Mutating an antibody Fv against a DUF3303 domain-containing protein

Target, a DUF3303 domain-containing protein from Methanosarcinaceae (possibly a single domain of it): MLYMEIITWDPKDDMETAKRYAEWKPPEGYNVLGVWNDIASCRVFILSEVDNAEAYAAATLPWRDITRCETVLVMENDKFMEIAAKFGEM

Starting antibody Fv: VH: EVQLVQSGAEVKKPGESLKISCKGSGYTFTNYWVGWVRQMPGKGLEWMGDIYPKYNLITYSEKFKVQVTISADKSISTAYLQWSSLKASDTAMYYCARGLREKGGIDYKILEYWGQGTLVTVSS VL: DIVMTQTPLSLSVTPGQPASISCRSSQSPPDGFDPPTYHWYLQKPGQSPQLLIYKVSNRASGVPDRFSGSGSGTDFTLKISRVEAEDVGVYYCSQSSVSSATFGQGTKVEIK

The predicted pose of the binder on its target:
């Protein structure tokens, strides 16, 4: 399934977070598809395809000491509109 | 066996449109990034952009993002590169290539399998 | 954009002798949340490019062990322990990340 991870950290940890991320390797089953930085704030948006809960946990648990992660289930707009149209017919 | 088979050579005039194709076989097409690479005559390699067909996720090089369109048709396992109006400077060899790893990770722009190339010649 | 600079641009090697190609990235890896990884490709005369080395030091499938990659920070090296006639062509270093990919300008390797 396709997810958007919204990862936030405190400004005082900005350099440490960036340094740790540069050395970080995504675990098996956590597939990074896009990375967008919030220019004005200490957070990053990661588009991912995650195979299972174990992969998600392996990707996020090592970061609980320094970041906060919000995970949102997402879908490409055209596919969502197609699905929504079918429910409107019900 | 993994294969990327590209459409044949093209001879075009400036201002004409063109769509070239790259058909993938021997693997799950939608689970791999497909990249497009330009090689101008006698020059090096230039990454143009890529597509992850499963979610229609497209990344362009800044140089090419207003010059070409990348797309895919999942039903026939085919990626496309297209121009709306060719220029003489578009004369080049164009390669498609598949990423190293199924479902990407951060390894998907590591280009493991390459098509045979499509020579595009644009001359008046 | 990250610029990959190769040296030398041309290399003429006696068969059986070692060869070394250097590549330098314009940007240090720990500079944000989209860190690059570094690779090497070979384009033999009249052929499509082929992956040789990925992520600095990993040989691609079918690549002979006379090819090795090394490096750290912004400086990377491809070494061929003993050059063979089949090794002629243009060698490209490359970087890639989630958002981008770039190639070096190429190093032409010839047998003299």
């Amino acid at each position: 399934m396709l997810y958007m991870e919204i990862i936030t950290w405190d400004p005082k940890d900005d350099m440490e977070t960036a340094k740790r991320y540069a050395e970080w390797k995504p675990p098996e089953g956590y597939n990074v598809l896009g990375v967008w930085n919030d220019i004005a704030s200490c957070r990053v948006f990661i588009l991912s395809e995650v195979d299972n809960a174990e992969a998600y946990a392996a990707a996020t648990l090592p970061w609980r000491d320094i970041t906060r992660c919000e995970t949102v289930l997402v879908m490409e707009n055209d596919k969502f509109m197609e699905i929504a149209a079918k429910f409107g017919e019900m | 066996e993994v294969q990327l088979v590209q459409s044949g050579a093209e001879v075009k005039k400036p201002g004409e449109s063109l769509k070239i194709s790259c058909k993938g076989s021997g693997y799950t097409f939608t689970n791999y990034w497909v990249g497009w690479v330009r090689q101008m005559p006698g020059k090096g390699l230039e990454w143009m952009g890529d597509i992850y067909p499963k979610y229609n996720l497209i990344t362009y090089s800044e140089k090419f993002k207003v010059q070409v369109t990348i797309s895919a048709d999942k039903s026939i396992s085919t990626a496309y590169l297209q121009w709306s109006s060719l220029k003489a400077s578009d004369t080049a060899m164009y390669y498609c290539a598949r990423g190293l790893r199924e479902k990407g990770g951060i390894d998907y722009k590591i280009l493991e399998y390459w098509g045979q190339g499509t020579l595009v010649t644009v001359s008046s | 954009d990250i610029v990959m600079t190769q040296t030398p641009l041309s290399l003429s090697v006696t068969p059986g002798q070692p060869a070394s190609i250097s590549c330098r990235s314009s940007q240090s890896p720990p500079d944000g949340f989209d860190p690059p990884t570094y690779h090497w490709y070979l384009q033999k005369p009249g052929q499509s490019p082929q992956l040789l080395i990925y992520k600095v030091s990993n040989r691609a499938s079918g690549v002979p062990d006379r090819f090795s990659g090394s490096g750290s920070g912004t400086d990377f090296t491809l070494k061929i322990s003993r050059v063979e006639a089949e090794d002629v062509g243009v060698y490209y270093c490359s970087q890639s990340s989630v958002s981008s990919a770039t190639f070096g300008q190429g190093t032409k390797v010839e047998i003299k």

Residues are numbered sequentially along each chain, not by an antibody scheme. All structures and outcomes here were computed rather than measured, and real binding may differ.

In the starting model, the heavy-chain CDR-H2 loop lay against target strand residues L2, L33, L47 and E49, with heavy-chain Y52, K54 and Y55 converging on the E49 carboxylate. CDR-H3 reached target P26, N31, V32 and D51. The light-chain CDR-L1 loop faced a target helix, setting light-chain F33 among target W9, T17, A18, Y21 and V44, while light-chain V98 in CDR-L3 rested on target V32, G34 and V35.

Step 1. Heavy-chain Y55H and Y108A were made together. Y55 had touched target L2, L33, E49 and E76 and hydrogen-bonded to E49, while Y108 had leaned on target V32 and bonded to its backbone. For this variant, the predicted strength of binding persisted, and the starting design remained the running best. H55 lost target L33 but kept L2 and hydrogen-bonded to E49 and E76. A108 made no stable contact, but heavy-chain G105 gained a backbone hydrogen bond with target V32, which may have offset the missing tyrosine.

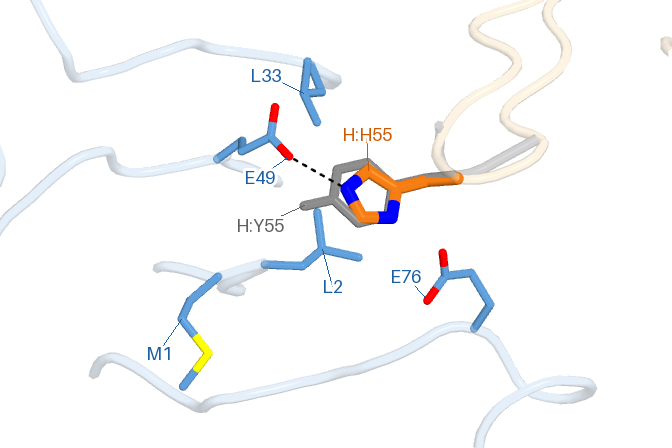
Heavy-chain Y55H near target L2, L33, E49 and E76, with the old side chain gray, the new one orange and the target residues blue. Only one of the repeated predictions is pictured each time, with dashes for its possible hydrogen bonds; the text follows the consensus of the predictions, so the two can differ.

Step 2. Heavy-chain Y55P was paired with light-chain F33T. Y55 had bonded to target E49, and F33 had occupied the patch around target W9, Y21 and V44. The mutations left the Fv a weaker binder in the prediction and were dropped. The variant could not be placed reliably, so its contacts were unknown. Proline cannot supply the tyrosine's hydrogen bond, and threonine offers far less nonpolar surface than phenylalanine, so either could have been responsible.

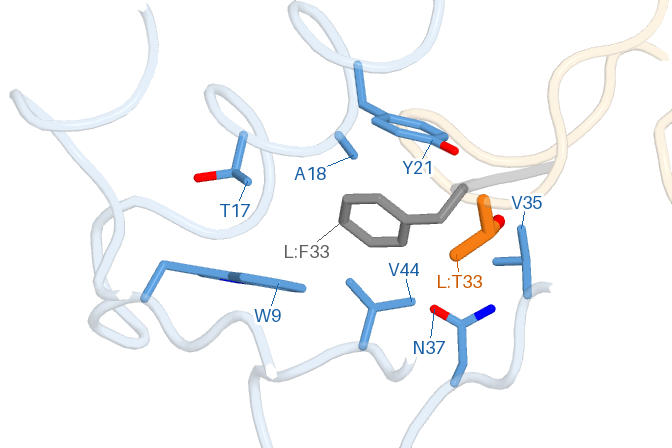
Light-chain F33T, laid onto the earlier design's pose, among target W9, T17, A18, Y21 and V44.

Step 3. Heavy-chain Y55S and light-chain F33E replaced the same rings, which had lain against target E49 and Y21 respectively. Against the target, this variant showed a computed loss in affinity and was set aside. Again no dependable pose emerged. Serine was probably too short to reach the tyrosine's partners, and glutamate would have brought a charge into a largely nonpolar patch, but these effects were not separated.

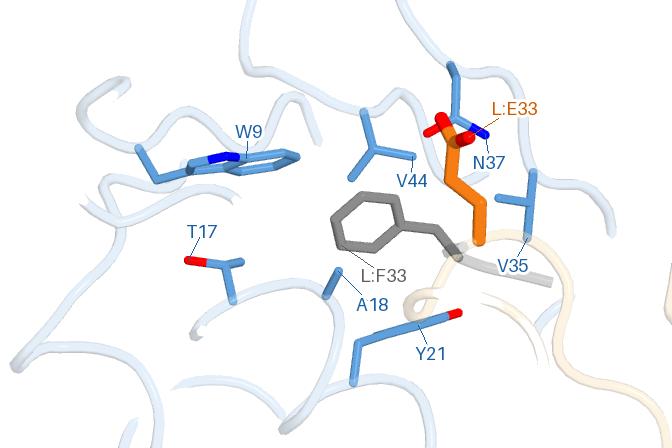
Light-chain F33E, laid onto the earlier design's pose, among target W9, T17, A18, Y21 and V44.

Step 4. Heavy-chain G105Q in CDR-H3 was combined with light-chain P30F in CDR-L1. G105 had only grazed target N31 and V32, and P30 had rested on target A22. The predicted verdict was inconsequential, and the running best stood. Q105 hydrogen-bonded to target N31, whereas F30 found no lasting partner. A gain on one loop may have cancelled a loss on the other, or neither mattered much.

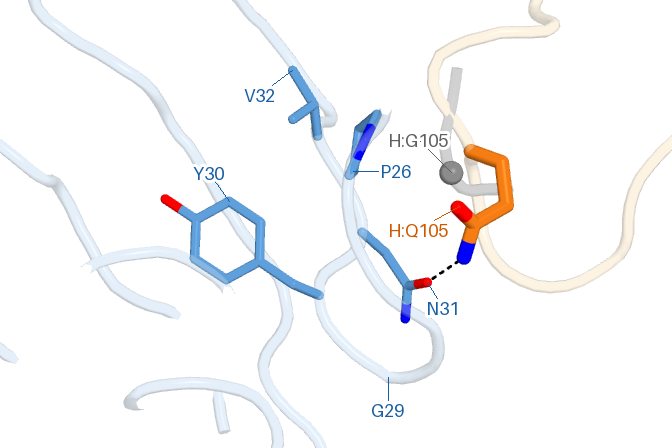
Heavy-chain G105Q beside target P26, Y30, N31 and V32.

Step 5. Light-chain P29Y and D31Y changed CDR-L1 residues that had made no stable contact with the target. The modelled strength of binding grew, and the variant became the running best. Y29 lay against M15 in the target helix, while Y31 had no settled partner in this model. Aromatic rings pack well against methionine, which may explain the gain, though removing a proline and a negative charge could also have altered the loop.

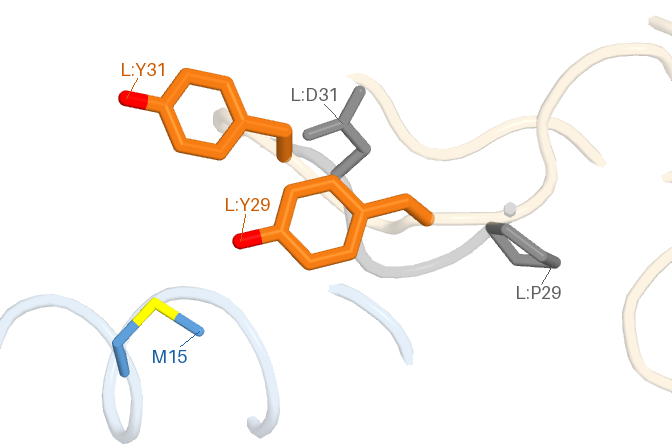
Light-chain P29Y and D31Y near target M15, with the old binder laid onto the new pose.

Step 6. Light-chain D34N and Y38F followed, also in CDR-L1. D34 had brushed target Y21, and Y38 had held no regular contact. The pair left the Fv a stronger predicted binder and was carried forward. N34 packed against target V35, while F38 still had no partner. In CDR-H3, heavy-chain R101 now touched target N31, and the backbones of heavy-chain E102 and G105 hydrogen-bonded to target N31 and Y30 respectively. The benefit may therefore have been partly indirect, through the seating of CDR-H3, and could not be assigned to either mutation.

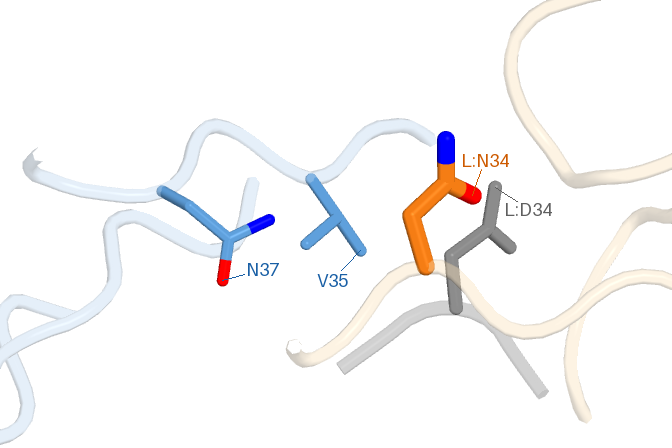
Light-chain D34N beside target V35 and N37.

Step 7. Heavy-chain G99L was made alone, at the base of CDR-H3, where the glycine had no persistent target contact. The variant showed a predicted gain in affinity and became the running best. L99 did not engage the target either, so direct contacts did not explain the result. Leucine may have filled space within the antibody or restricted the loop's motion.

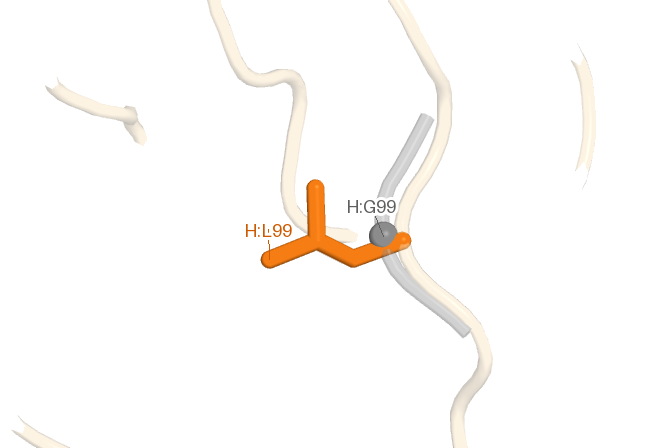
Heavy-chain G99L, with no target residue close enough to be drawn.

Step 8. Light-chain T37E placed a negative charge at a CDR-L1 position that had not engaged the target. The computed effect was inconsequential, and the mutation was not kept. E37 also lacked a partner. Light-chain F33 lost a backbone hydrogen bond to target N37, and light-chain P35 came away from target A22, suggesting that these contacts contributed little.

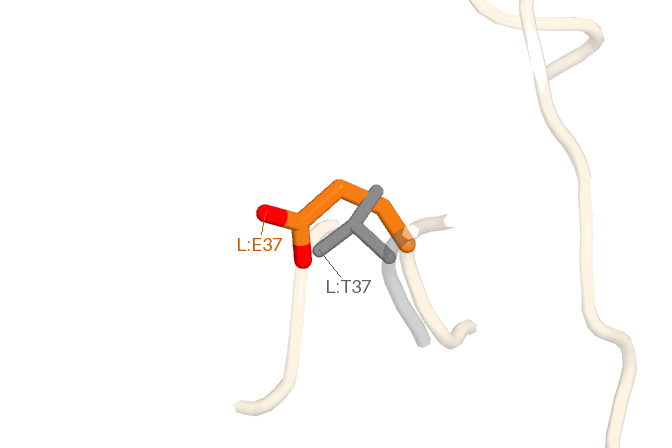
Light-chain T37E, with no target residue close enough to be drawn.

Step 9. Heavy-chain G104Y put a ring on a CDR-H3 glycine whose backbone had hydrogen-bonded to target K25 and N31. The expected strength of binding shrank sharply, and the glycine stayed. Y104 packed against target P27 and E28 but lacked those bonds. Heavy-chain R101 and E102 also lost their hold on target N31, although light-chain F33 regained a backbone bond to target Y21. The turn probably needed glycine's small size or backbone freedom to lie close to the target.

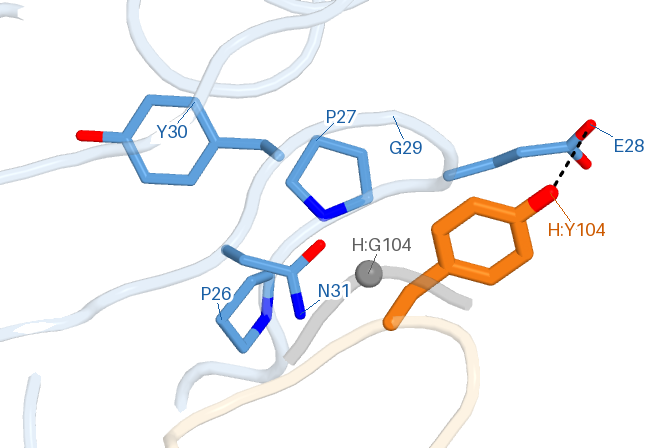
Heavy-chain G104Y beside the target stretch from P26 to N31.

Step 10. Heavy-chain I106V was paired with light-chain F33W. I106 had touched target P26 and V32, and F33 had sat among target W9, T17, A18, Y21 and V44. The mutations left the Fv an equally good binder by prediction and were not adopted. V106 kept only target V32, while light-chain W33 gave up target A18 and reached I7, I46 and W63. The patch apparently had room for a larger ring, though any benefit may have been masked by the shorter valine.

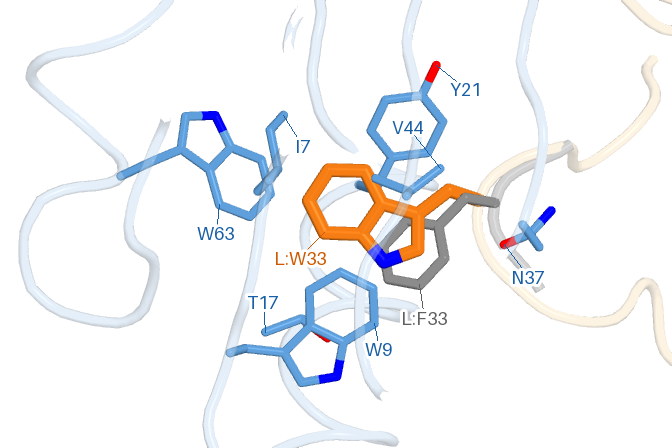
Light-chain F33W among target I7, W9, T17, Y21, V44 and W63.

Step 11. Heavy-chain Y55V and G104A were made together. Y55 had touched target L2 and bonded to E49, and G104 had bonded to target K25 and N31. This variant showed a large loss in predicted affinity and was discarded. V55 retained only target L2, and A104 touched target E28 without the glycine's bonds. Heavy-chain I106 slipped off target P26. Even a methyl group may have disturbed the turn, but the missing bond to E49 could have shared the blame.

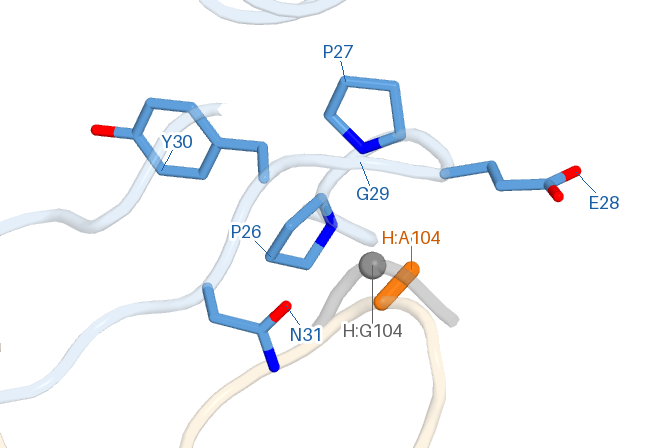
Heavy-chain G104A beside target P26, P27, E28 and N31.

Step 12. Heavy-chain G104A was next combined with heavy-chain Y52H. Y52 had packed against target L33 and E49 and hydrogen-bonded to E49, while G104 had held target K25 and N31. The modelled verdict was strongly detrimental, and the running best was unchanged. H52 only skimmed target L33, and A104 touched target P27. Heavy-chain R101 and I106 lost their packing against target N31 and P26. Every replacement of G104 had removed its backbone bonds, which pointed to a need for glycine, although alanine was never tested alone.

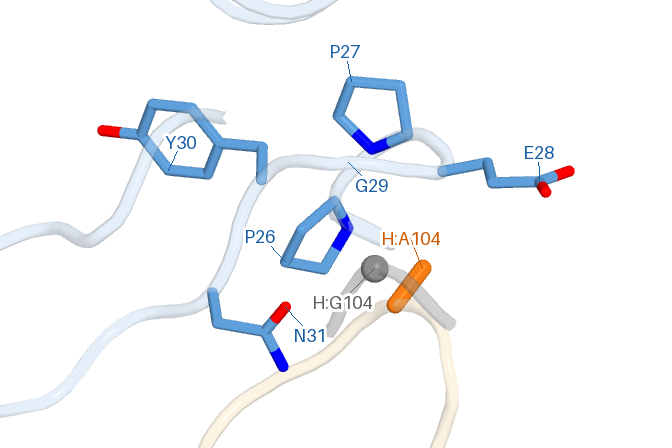
Heavy-chain G104A near target P27, E28, G29 and N31.

Step 13. Heavy-chain R101P and K103Y both altered CDR-H3. R101 had lain against target N31 and formed a salt bridge with E49, whereas K103 had only glanced off target E28 and G29. The predicted strength of binding fell steeply, and neither mutation was kept. The model gave no trustworthy placement from which to read contacts. Proline would remove the charge and constrain the backbone, a plausible cause, though the tyrosine could not be excluded.

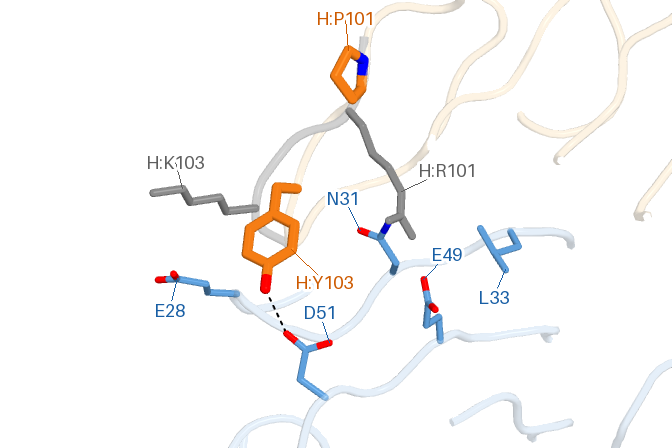
Heavy-chain R101P and K103Y with target E28, N31, L33, E49 and D51.

Step 14. Heavy-chain R101Y was paired with heavy-chain D107N. R101 had bridged to target E49, and D107 had hydrogen-bonded to target N31 and, backbone to backbone, with V32. The pair left the Fv a much weaker predicted binder and was rejected. Y101 touched and bonded to target N31 but could not replace the salt bridge. N107 kept the bond with target V32 and touched L33, but lost N31. Heavy-chain W33 and E102 lost contacts with target L33 and N31 respectively. Both variants lacking R101 had fared badly, suggesting that its charge mattered, though each carried a second mutation.

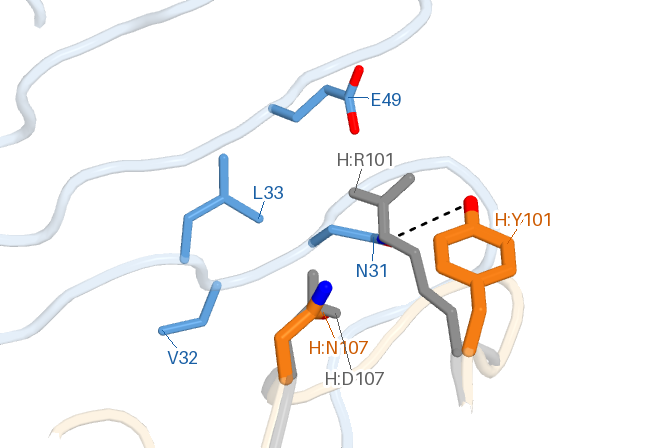
Heavy-chain R101Y and D107N with target N31, V32, L33 and E49.

Step 15. Light-chain Y31N changed a tyrosine introduced in step 5, which in the running best hydrogen-bonded to target D14 and touched M15. The variant showed essentially no change in computed affinity, and Y31 stayed. Light-chain N31 merely brushed target N37, the backbone bond of light-chain F33 switched from target N37 to Y21, and light-chain P35 left target A22. The tyrosine's contacts therefore seemed dispensable.

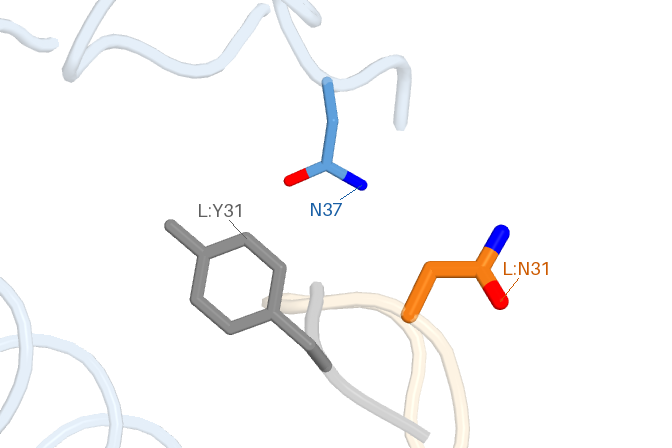
Light-chain Y31N near target N37, with the old binder laid onto the new pose.

The best design overall came from step 7. It carried light-chain P29Y, D31Y, D34N and Y38F with heavy-chain G99L, had a confidently modelled interface, and was predicted to bind far better than the start.

Final design: VH: EVQLVQSGAEVKKPGESLKISCKGSGYTFTNYWVGWVRQMPGKGLEWMGDIYPKYNLITYSEKFKVQVTISADKSISTAYLQWSSLKASDTAMYYCARLLREKGGIDYKILEYWGQGTLVTVSS VL: DIVMTQTPLSLSVTPGQPASISCRSSQSYPYGFNPPTFHWYLQKPGQSPQLLIYKVSNRASGVPDRFSGSGSGTDFTLKISRVEAEDVGVYYCSQSSVSSATFGQGTKVEIK

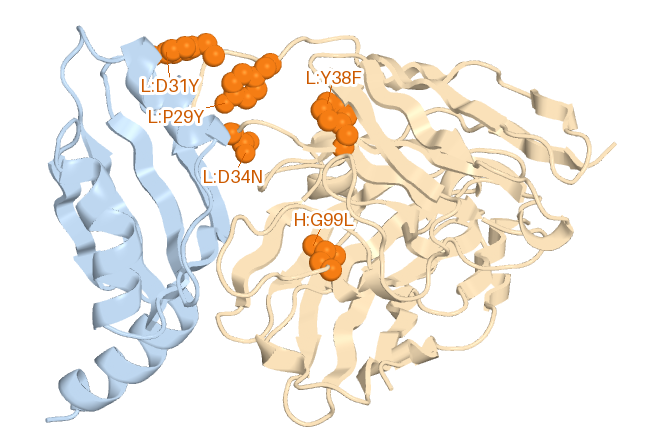
The whole final complex, with the target pale blue, the binder pale orange and the side chains that differ from the start as orange spheres.

Against this target, the predictions favored surrounding target E49 with hydrogen-bond donors and positive charges, supplied by heavy-chain Y52, K54, Y55 and R101. They favored a CDR-H3 whose backbone could bond along target Y30 to V32, with glycine at heavy-chain 104 and leucine at heavy-chain 99, away from the target. An aromatic ring at light-chain 33, either phenylalanine or tryptophan, suited the patch around target W9, Y21 and V44, and neutral residues in place of the aspartates at light-chain 31 and 34 accompanied predicted gains. The clearest thing to avoid was a side chain at heavy-chain 104. Paired mutations also argued, less directly, against removing heavy-chain R101 or placing nonaromatic residues at heavy-chain 55 and light-chain 33.